Our target is a bacterial ribosomal subunit interface protein, with this sequence: MRWQMMFDRVATTGDIKEKFAKKFAGLETYLGRMKDKIGVGFVTLSRGERWGYKVKTMMRLPGKEIVAEGKSETLLSAMDETYNKVSREIRQYLERIREKRKR

Our starting binder is a nanobody: QVQLVESGGGLVQPGGSLRLSCVDSRSISSALAMNWYRQAPGKERELVAALLSPRFTQYADSVKGRFTISRDNAKNTVYLQMRDLKPEDTAVYYCNLIYGRSEDYDPWGQGTQVTVSS

Backbone model:
């Protein structure tokens, strides 16, 4: 799957892009065979309204739309919060699919 | 053979409007995402608008409230409606449609030039 990144008032460095790419590529591990059915995800990196940073992720799974957001004093910590939320949503989604297969 | 063509660019005054069109030889109803990028001279290509589904759109902060991405499946066309254009919007605009996981399916077109000048 492919990740599109949008930067809003946040410095764009190769180190930041690489760290985000590695972290979000790890989401494909949770998806297993499902990763072939998901074409694209979106990540927006921005400054918070009054302080810190915000990382928002949007992705579409068959029958599910995941939108998650993390906020922190650092961009990397906001990324970690968002990653954890998305990972949980993916695991919950996969669990529901397994239950449907059991009938 | 994939054929993707952007059109609708031109020279406009500040505050003016343009609607860009993107036509693809493939059926856009099958697309997973529909994107508009722009590239000014000497700068990197940047994503300005994205449509993932009817309820999920993203815009760069610099264009929020001024640009609207949309599609017409019957005409097999993706649009970018641009209003309140500013000199800083001057760029070549590219449409990019994503149909699968491989970038091999998503070639870039030639783009359409938008110039905002008095």
């Amino acid at each position: 799957m492919r990740w599109q990144m949008m930067f809003d008032r946040v410095a764009t460095t190769g180190d930041i892009k690489e760290k985000f790419a590695k972290k979000f590529a790890g989401l494909e591990t949770y998806l297993g065979r499902m990763k072939d059915k998901i074409g694209v995800g979106f990540v927006t990196l921005s400054r918070g309204e009054r302080w810190g940073y915000k990382v928002k992720t949007m992705m579409r799974l068959p029958g599910k739309e995941i939108v998650a957001e993390g906020k922190s004093e650092t961009l990397l910590s906001a990324m970690d919060e968002t990653y954890n939320k998305v990972s949980r949503e993916i695991r919950q989604y996969l669990e529901r699919i397994r239950e449907k297969r059991k009938r | 053979q994939v054929q993707l063509v952007e059109s609708g660019g031109g020279l406009v005054q500040p505050g003016g409007s343009l609607r860009l069109s993107c036509v693809d030889s493939r059926s856009i109803s099958s697309a997973l995402a529909m994107n508009w990028y722009r590239q000014a001279p000497g700068k990197e290509r940047e994503l300005v608008a994205a449509l993932l589904s009817p309820r999920f759109t993203q815009y760069a902060d610099s264009v929020k409230g001024r640009f609207t991405i949309s599609r017409d499946n019957a005409k097999n066309t993706v649009y970018l409606q641009m209003r309140d254009l500013k000199p800083e919007d001057t760029a070549v605009y590219y449409c990019n449609l994503i149909y699968g996981r491989s970038e091999d399916y998503d070639p870039w077109g030639q783009g359409t030039q938008v110039t905002v000048s008095s």

The site is mostly β-strand. The target offers a greasy surface made of Met6, Val40, Phe42, Met58 and Val67, with polar Gln4 and Thr44 alongside and charged residues such as Arg2, Asp36, Arg60 and Glu65 around it. We number each chain sequentially, without an antibody scheme.

Every structure and outcome here is a computed prediction, not a laboratory measurement. We compare each mutant with the incumbent, the best design so far, and mutations always refer to the binder.

## Mutant 1: positions 58 and 59

We begin with Gln58→Leu/Tyr59→Leu in CDR2. The glutamine rests on the target's Met6 and hydrogen-bonds to Thr44, while the tyrosine only grazes Met6.

Predicted binding is essentially unchanged, so the starting design stays. Binder Leu58 now lies against the target's Phe42, and new greasy contact may offset the lost hydrogen bond.

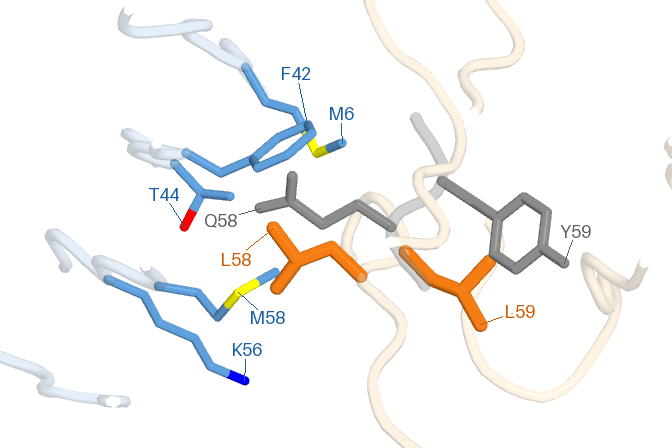
Gln58→Leu/Tyr59→Leu near the target's Met6, Phe42 and Thr44, with old side chains gray, new ones orange and target residues blue. Each close-up shows one of several predicted models, with close polar atoms joined by dashes; the text goes by what most predictions agree on, which may be fewer bonds.

## Mutant 2: positions 53 and 101

Next comes Ser53→Gln/Arg101→Ile. The CDR2 serine brushes the target's Arg60 and Glu65. The CDR3 arginine leans on the target's Asp36 and hydrogen-bonds to its backbone.

The pair makes no real difference to predicted binding and is dropped. Gln53 forms a backbone hydrogen bond with the target's Arg60, while Ile101 loses the arginine's bond but meets Asp36 and Gly39, perhaps an even trade.

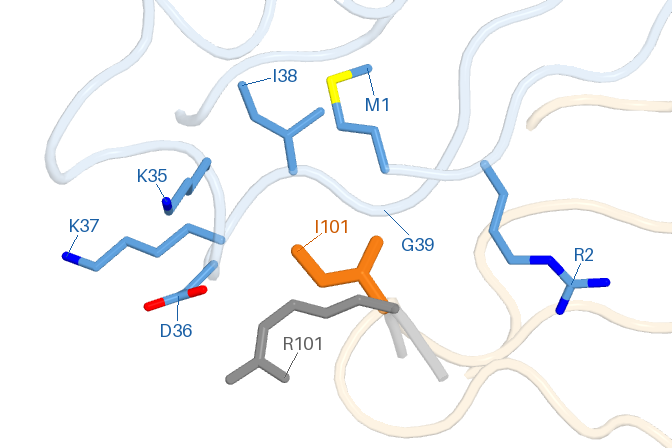
Arg101→Ile beside the target's Asp36, Lys37, Ile38 and Gly39.

## Mutant 3: positions 53 and 56

Now take Ser53→Asn/Phe56→Ile. The serine is peripheral, whereas the phenylalanine, also in CDR2, covers the target's Met58, Glu65 and Val67.

Binding is predicted to hold steady, and the incumbent stands. Asn53 scarcely reaches the target. Ile56 keeps the target's Met58 and Glu65 and swaps Val67 for Arg60, so another hydrophobic side chain seems tolerable here.

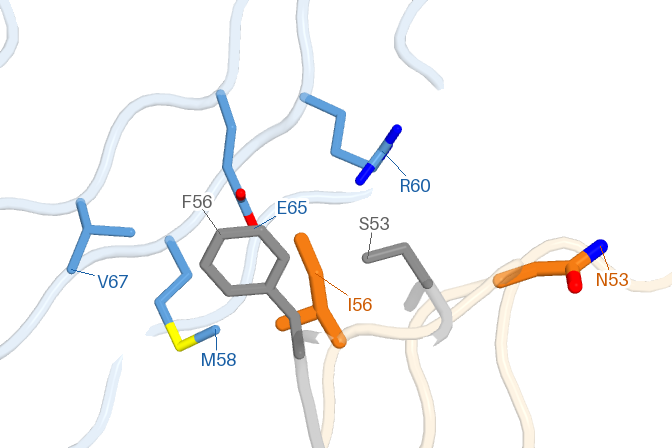
Ser53→Asn/Phe56→Ile with the target's Met58, Arg60, Glu65 and Val67.

## Mutant 4: position 53

Ser53→Thr adds just a methyl group to the residue skimming the target's Arg60 and Glu65.

The prediction hardly moves, and we keep serine. Threonine does hydrogen-bond to the target's Arg60, but a bond at the edge of an interface may be worth little more than the bonds to water it replaces.

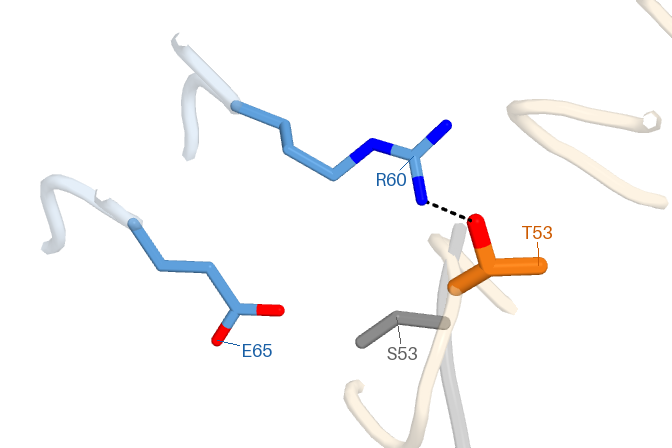
Ser53→Thr next to the target's Arg60 and Glu65.

## Mutant 5: positions 32 and 53

Leu32→Met/Ser53→Thr pairs that threonine with a change in CDR1, where leucine lightly touches the target's Gly39 and Val40.

This mutant is predicted to bind about as well as the incumbent, which remains. Methionine settles onto the target's Gly39 and Val40, and Thr53 makes a backbone hydrogen bond with Arg60. The extra contacts do not explain the flat result.

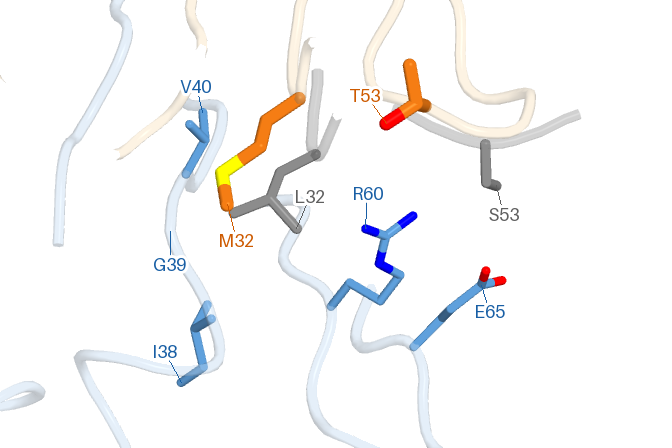
Leu32→Met/Ser53→Thr with the target's Gly39, Val40, Arg60 and Glu65.

## Mutant 6: positions 50 and 59

Consider Ala50→Ser/Tyr59→Val in CDR2. The alanine sits against the target's Phe42, and the tyrosine is at the fringe of Met6.

We see no appreciable change in predicted binding and keep neither mutation. The new residues touch what the old ones did, which suggests the tyrosine's ring contributes little.

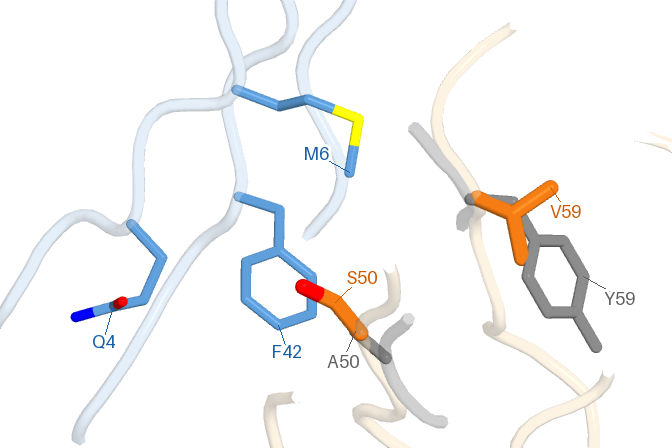
Ala50→Ser/Tyr59→Val facing the target's Gln4, Met6 and Phe42.

## Mutant 7: positions 102 and 103

Ser102→Gly/Glu103→Tyr takes us to CDR3. The serine grazes the target's Arg2, and the glutamate lies against it.

Predicted binding stays level, so the starting design is still the incumbent. Gly102 has no lasting contact, and Tyr103 takes over against the target's Arg2. Binder Asp106 loses its salt bridge to that arginine, possibly cancelling any benefit from the ring.

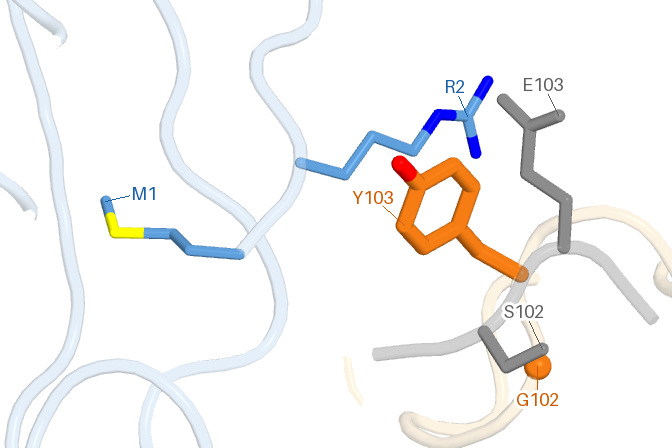
Ser102→Gly/Glu103→Tyr beside the target's Met1 and Arg2.

## Mutant 8: positions 32 and 50

Leu32→Trp/Ala50→Gly enlarges the residue near the target's Gly39 and Val40 and removes the methyl group resting on Phe42.

Together they are predicted to boost binding, and this becomes the incumbent. Trp32 lies on the target's Gly39, while Gly50 makes only faint contact. Nearby, binder Arg55 gains a salt bridge to the target's Glu65, and binder Gln58 gains hydrogen bonds to Gln4 and the Val43 backbone. CDR2 may be seating better, though we cannot say which mutation is responsible.

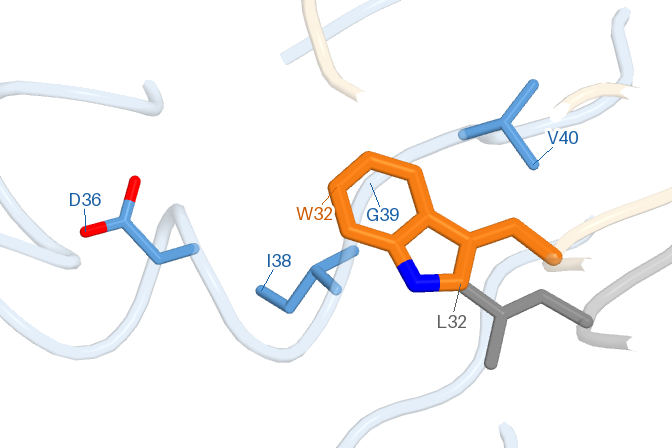
Leu32→Trp with the target's Asp36, Ile38, Gly39 and Val40.

## Mutant 9: position 52

Leu52→Ala shortens a CDR2 residue that contacts the target's Phe42 and Met58 and makes a backbone hydrogen bond with Arg60.

This single mutation is predicted to boost binding, and we carry it forward. Alanine gives up the target's Met58 but keeps the rest. Binder Arg55 now reaches the target's Val67, and binder Phe56 reaches Val43. The leucine was probably holding its neighbors away from the strands.

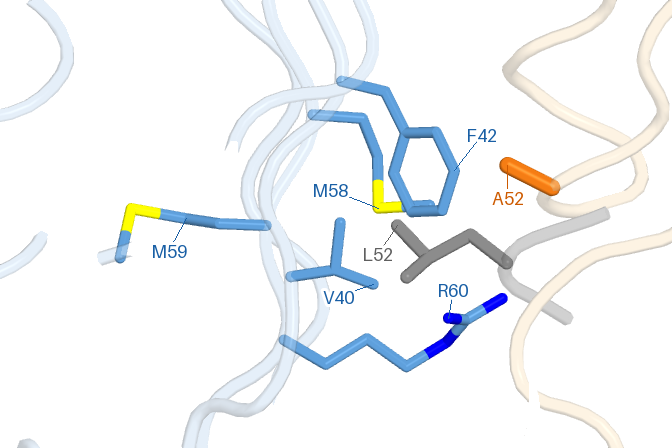
Leu52→Ala near the target's Phe42, Met58 and Arg60.

## Mutant 10: positions 101 and 102

Now for Arg101→Glu/Ser102→Glu. In this incumbent, the arginine forms a salt bridge with the target's Asp36, touches Gly39 and makes a backbone hydrogen bond with Arg2. The serine just brushes Arg2.

The pair is predicted to diminish binding sharply and is discarded. The glutamates do no more than graze the target's Arg2. The arginine's contacts are gone with nothing in their place, and the added negative charge may be repelled by the target's Asp36.

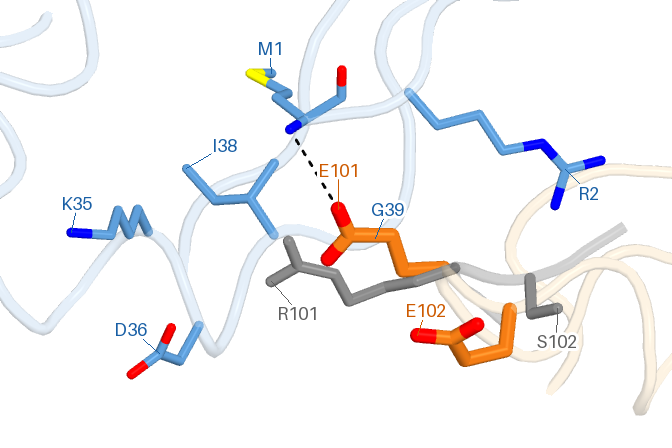
Arg101→Glu/Ser102→Glu with the target's Arg2, Asp36 and Gly39.

## Mutant 11: position 55

Arg55→Gly removes the CDR2 side chain that pairs with the target's Glu65 and lies across Val67.

The change is predicted to diminish binding, so arginine stays. Glycine manages only a glancing contact with the target's Lys56. Since nothing else was mutated, the lost salt bridge and packing are the likely cause, perhaps along with a floppier loop.

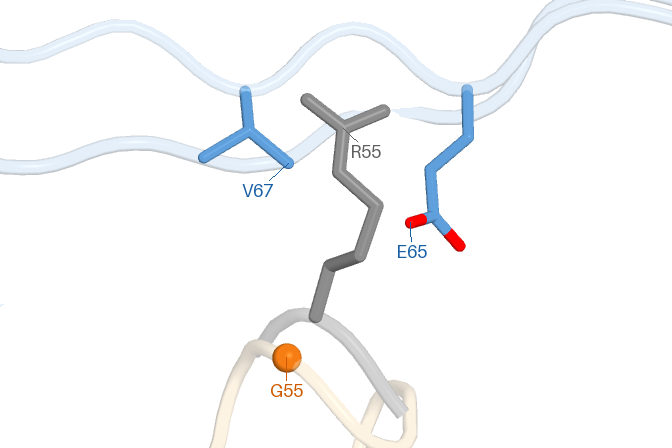
Arg55→Gly opposite the target's Glu65 and Val67.

## Mutant 12: positions 32 and 103

Next is Trp32→Gln/Glu103→Tyr. The tryptophan covers the target's Gly39 and Val40 and makes a backbone hydrogen bond with Arg60. The glutamate rests on the target's Arg2.

We have a new incumbent, as these mutations are predicted to boost binding. Gln32 keeps the backbone bond and the target's Gly39, while Tyr103 spans Arg2 and Val40. The tyrosine may be taking over greasy surface that tryptophan vacates. It brought no gain in mutant 7, so either its context matters or the glutamine is helping.

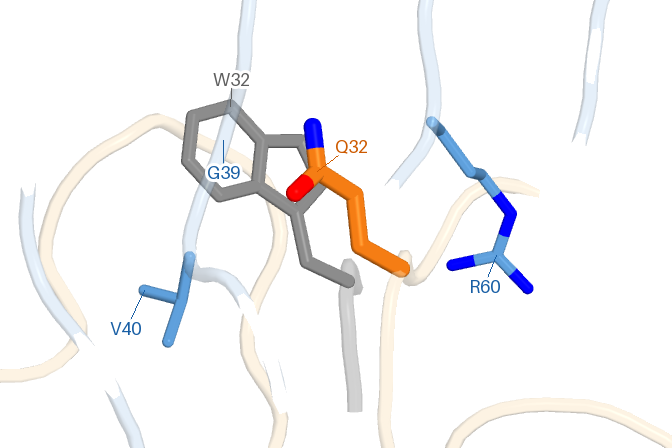
Trp32→Gln beside the target's Gly39, Val40 and Arg60.

## Mutant 13: positions 55 and 58

Arg55→Trp/Gln58→Asp changes CDR2 again. The arginine bonds with the target's Glu65 and Lys56 and lies on Val67. The glutamine touches the target's Met6 and hydrogen-bonds to Gln4, Thr44 and the Val43 backbone.

This combination is predicted to diminish binding severely, and we leave it behind. No reliable bound arrangement emerges, so we have no new contacts to read. Tryptophan cannot form a salt bridge, and aspartate is shorter than glutamine and lacks its donor group. Either could be to blame.

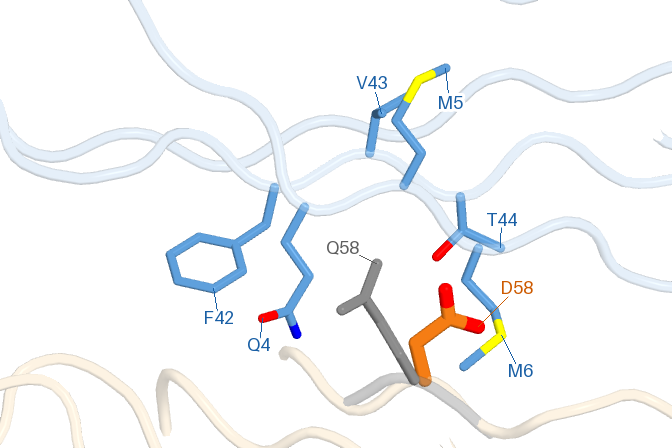
Gln58→Asp, laid onto the incumbent's pose, with the target's Gln4, Met6, Val43 and Thr44.

## Mutant 14: positions 98 and 101

Take Ile98→Leu/Arg101→Val in CDR3. The isoleucine contacts the target's Val40 and Phe42. The arginine touches the target's Gly39 and forms its salt bridge with Asp36.

The mutant is predicted to boost binding and becomes the incumbent. Leu98 keeps the target's Val40, while Val101 nestles against Lys37 and Ile38. The salt bridge thus looks dispensable when nonpolar packing replaces it. Isoleucine at 101 brought no gain in mutant 2, however, and Leu98 may share the credit.

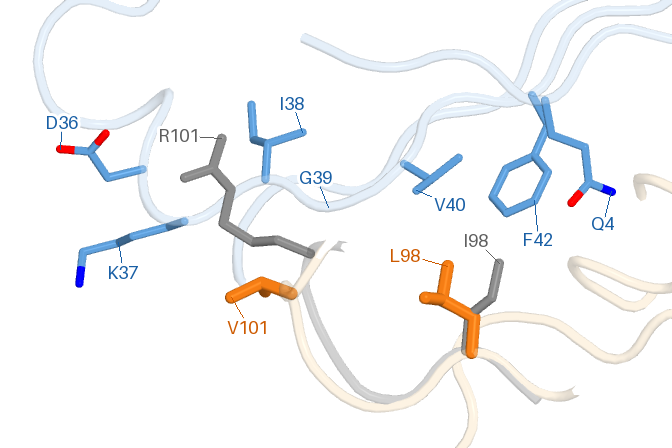
Ile98→Leu/Arg101→Val with the target's Asp36, Lys37, Ile38, Val40 and Phe42.

## Mutant 15: positions 32 and 101

In Gln32→Trp/Val101→Ser, we replace a glutamine that makes a backbone hydrogen bond with the target's Arg60 and a valine seated on Lys37 and Ile38.

These mutations are predicted to diminish binding, and the incumbent holds. Trp32 keeps the bond and adds packing against the target's Ile38 and Arg60, but Ser101 hardly engages. Binder Ala60 also loses the target's Met6. Lost valine packing is one plausible cause, and tryptophan's bulk is another.

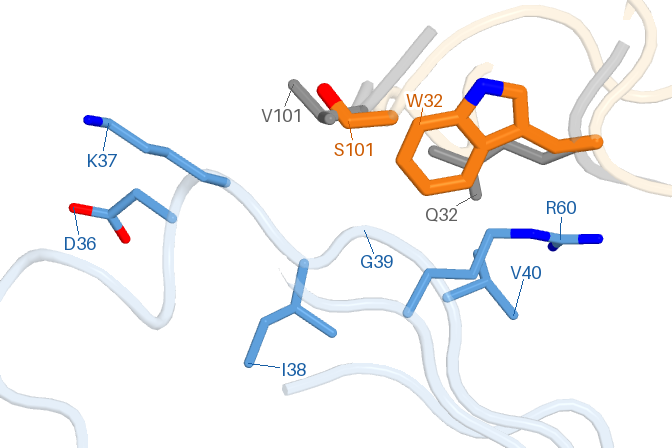
Gln32→Trp/Val101→Ser with the target's Lys37, Ile38, Gly39 and Arg60.

## Mutant 16: positions 32 and 102

Gln32→Trp/Ser102→Gly changes the same glutamine, bonded to the target's Arg60, along with a serine that now has no persistent contact.

Here the prediction is for diminished binding, so neither is kept. Trp32 touches the target's Gly39, Phe42 and Arg60 and hydrogen-bonds to the Val40 backbone, while Gly102 stays clear. Yet binder Ala60 again loses the target's Met6, and binder Tyr103 loses Arg2. Tryptophan is common to this mutant and the previous one, suggesting that it now nudges the binder out of position, although it was never changed alone.

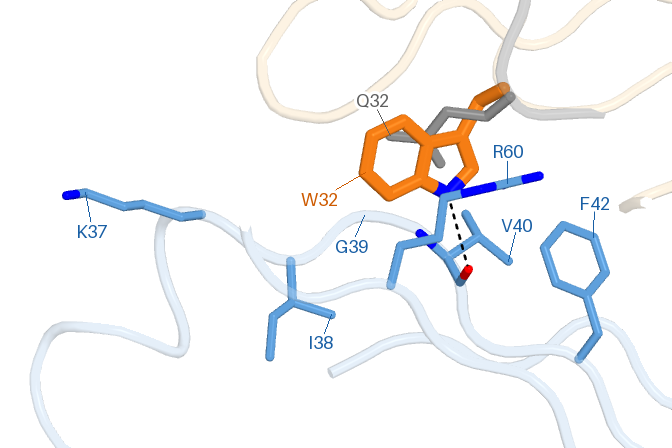
Gln32→Trp among the target's Gly39, Val40, Phe42 and Arg60.

## What the target wants

The best design is mutant 14: QVQLVESGGGLVQPGGSLRLSCVDSRSISSAQAMNWYRQAPGKERELVAGLASPRFTQYADSVKGRFTISRDNAKNTVYLQMRDLKPEDTAVYYCNLLYGVSYDYDPWGQGTQVTVSS

It carries Leu32→Gln/Ala50→Gly/Leu52→Ala/Ile98→Leu/Arg101→Val/Glu103→Tyr. It is predicted to bind far better than the starting design, with a confidently modelled interface.

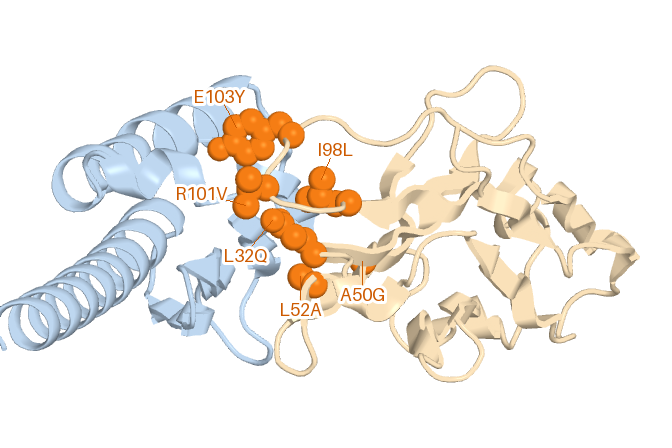
The whole final complex, with the target pale blue, the binder pale orange and side chains that differ from the start as orange spheres.

The predictions favor a CDR2 that sits close to the target's strands. That means small binder residues near the target's Phe42: alanine at 52 and, less certainly, glycine at 50. Binder Arg55 supplies a long, positive side chain for the target's Glu65 and Val67. A hydrophobic residue at binder position 56 covers the target's Met58, and binder Gln58 offers a neutral amide to Gln4, Val43 and Thr44.

Around the target's Lys37 to Val40, the predictions favor nonpolar packing from binder Leu98, Val101 and Tyr103, with glutamine preferred to tryptophan at 32 once those are present. All of these arrived in pairs, so their individual worth is uncertain. Binder positions 53 and 59 appear tolerant, at least in the starting design.

The predictions argue against stripping away binder Arg55, combining tryptophan at 55 with aspartate at 58, or placing glutamates at 101 and 102. They also caution against bulk at 52, or at 32 in the finished interface, where a large side chain can touch more of the target while apparently spoiling its neighbors' fit.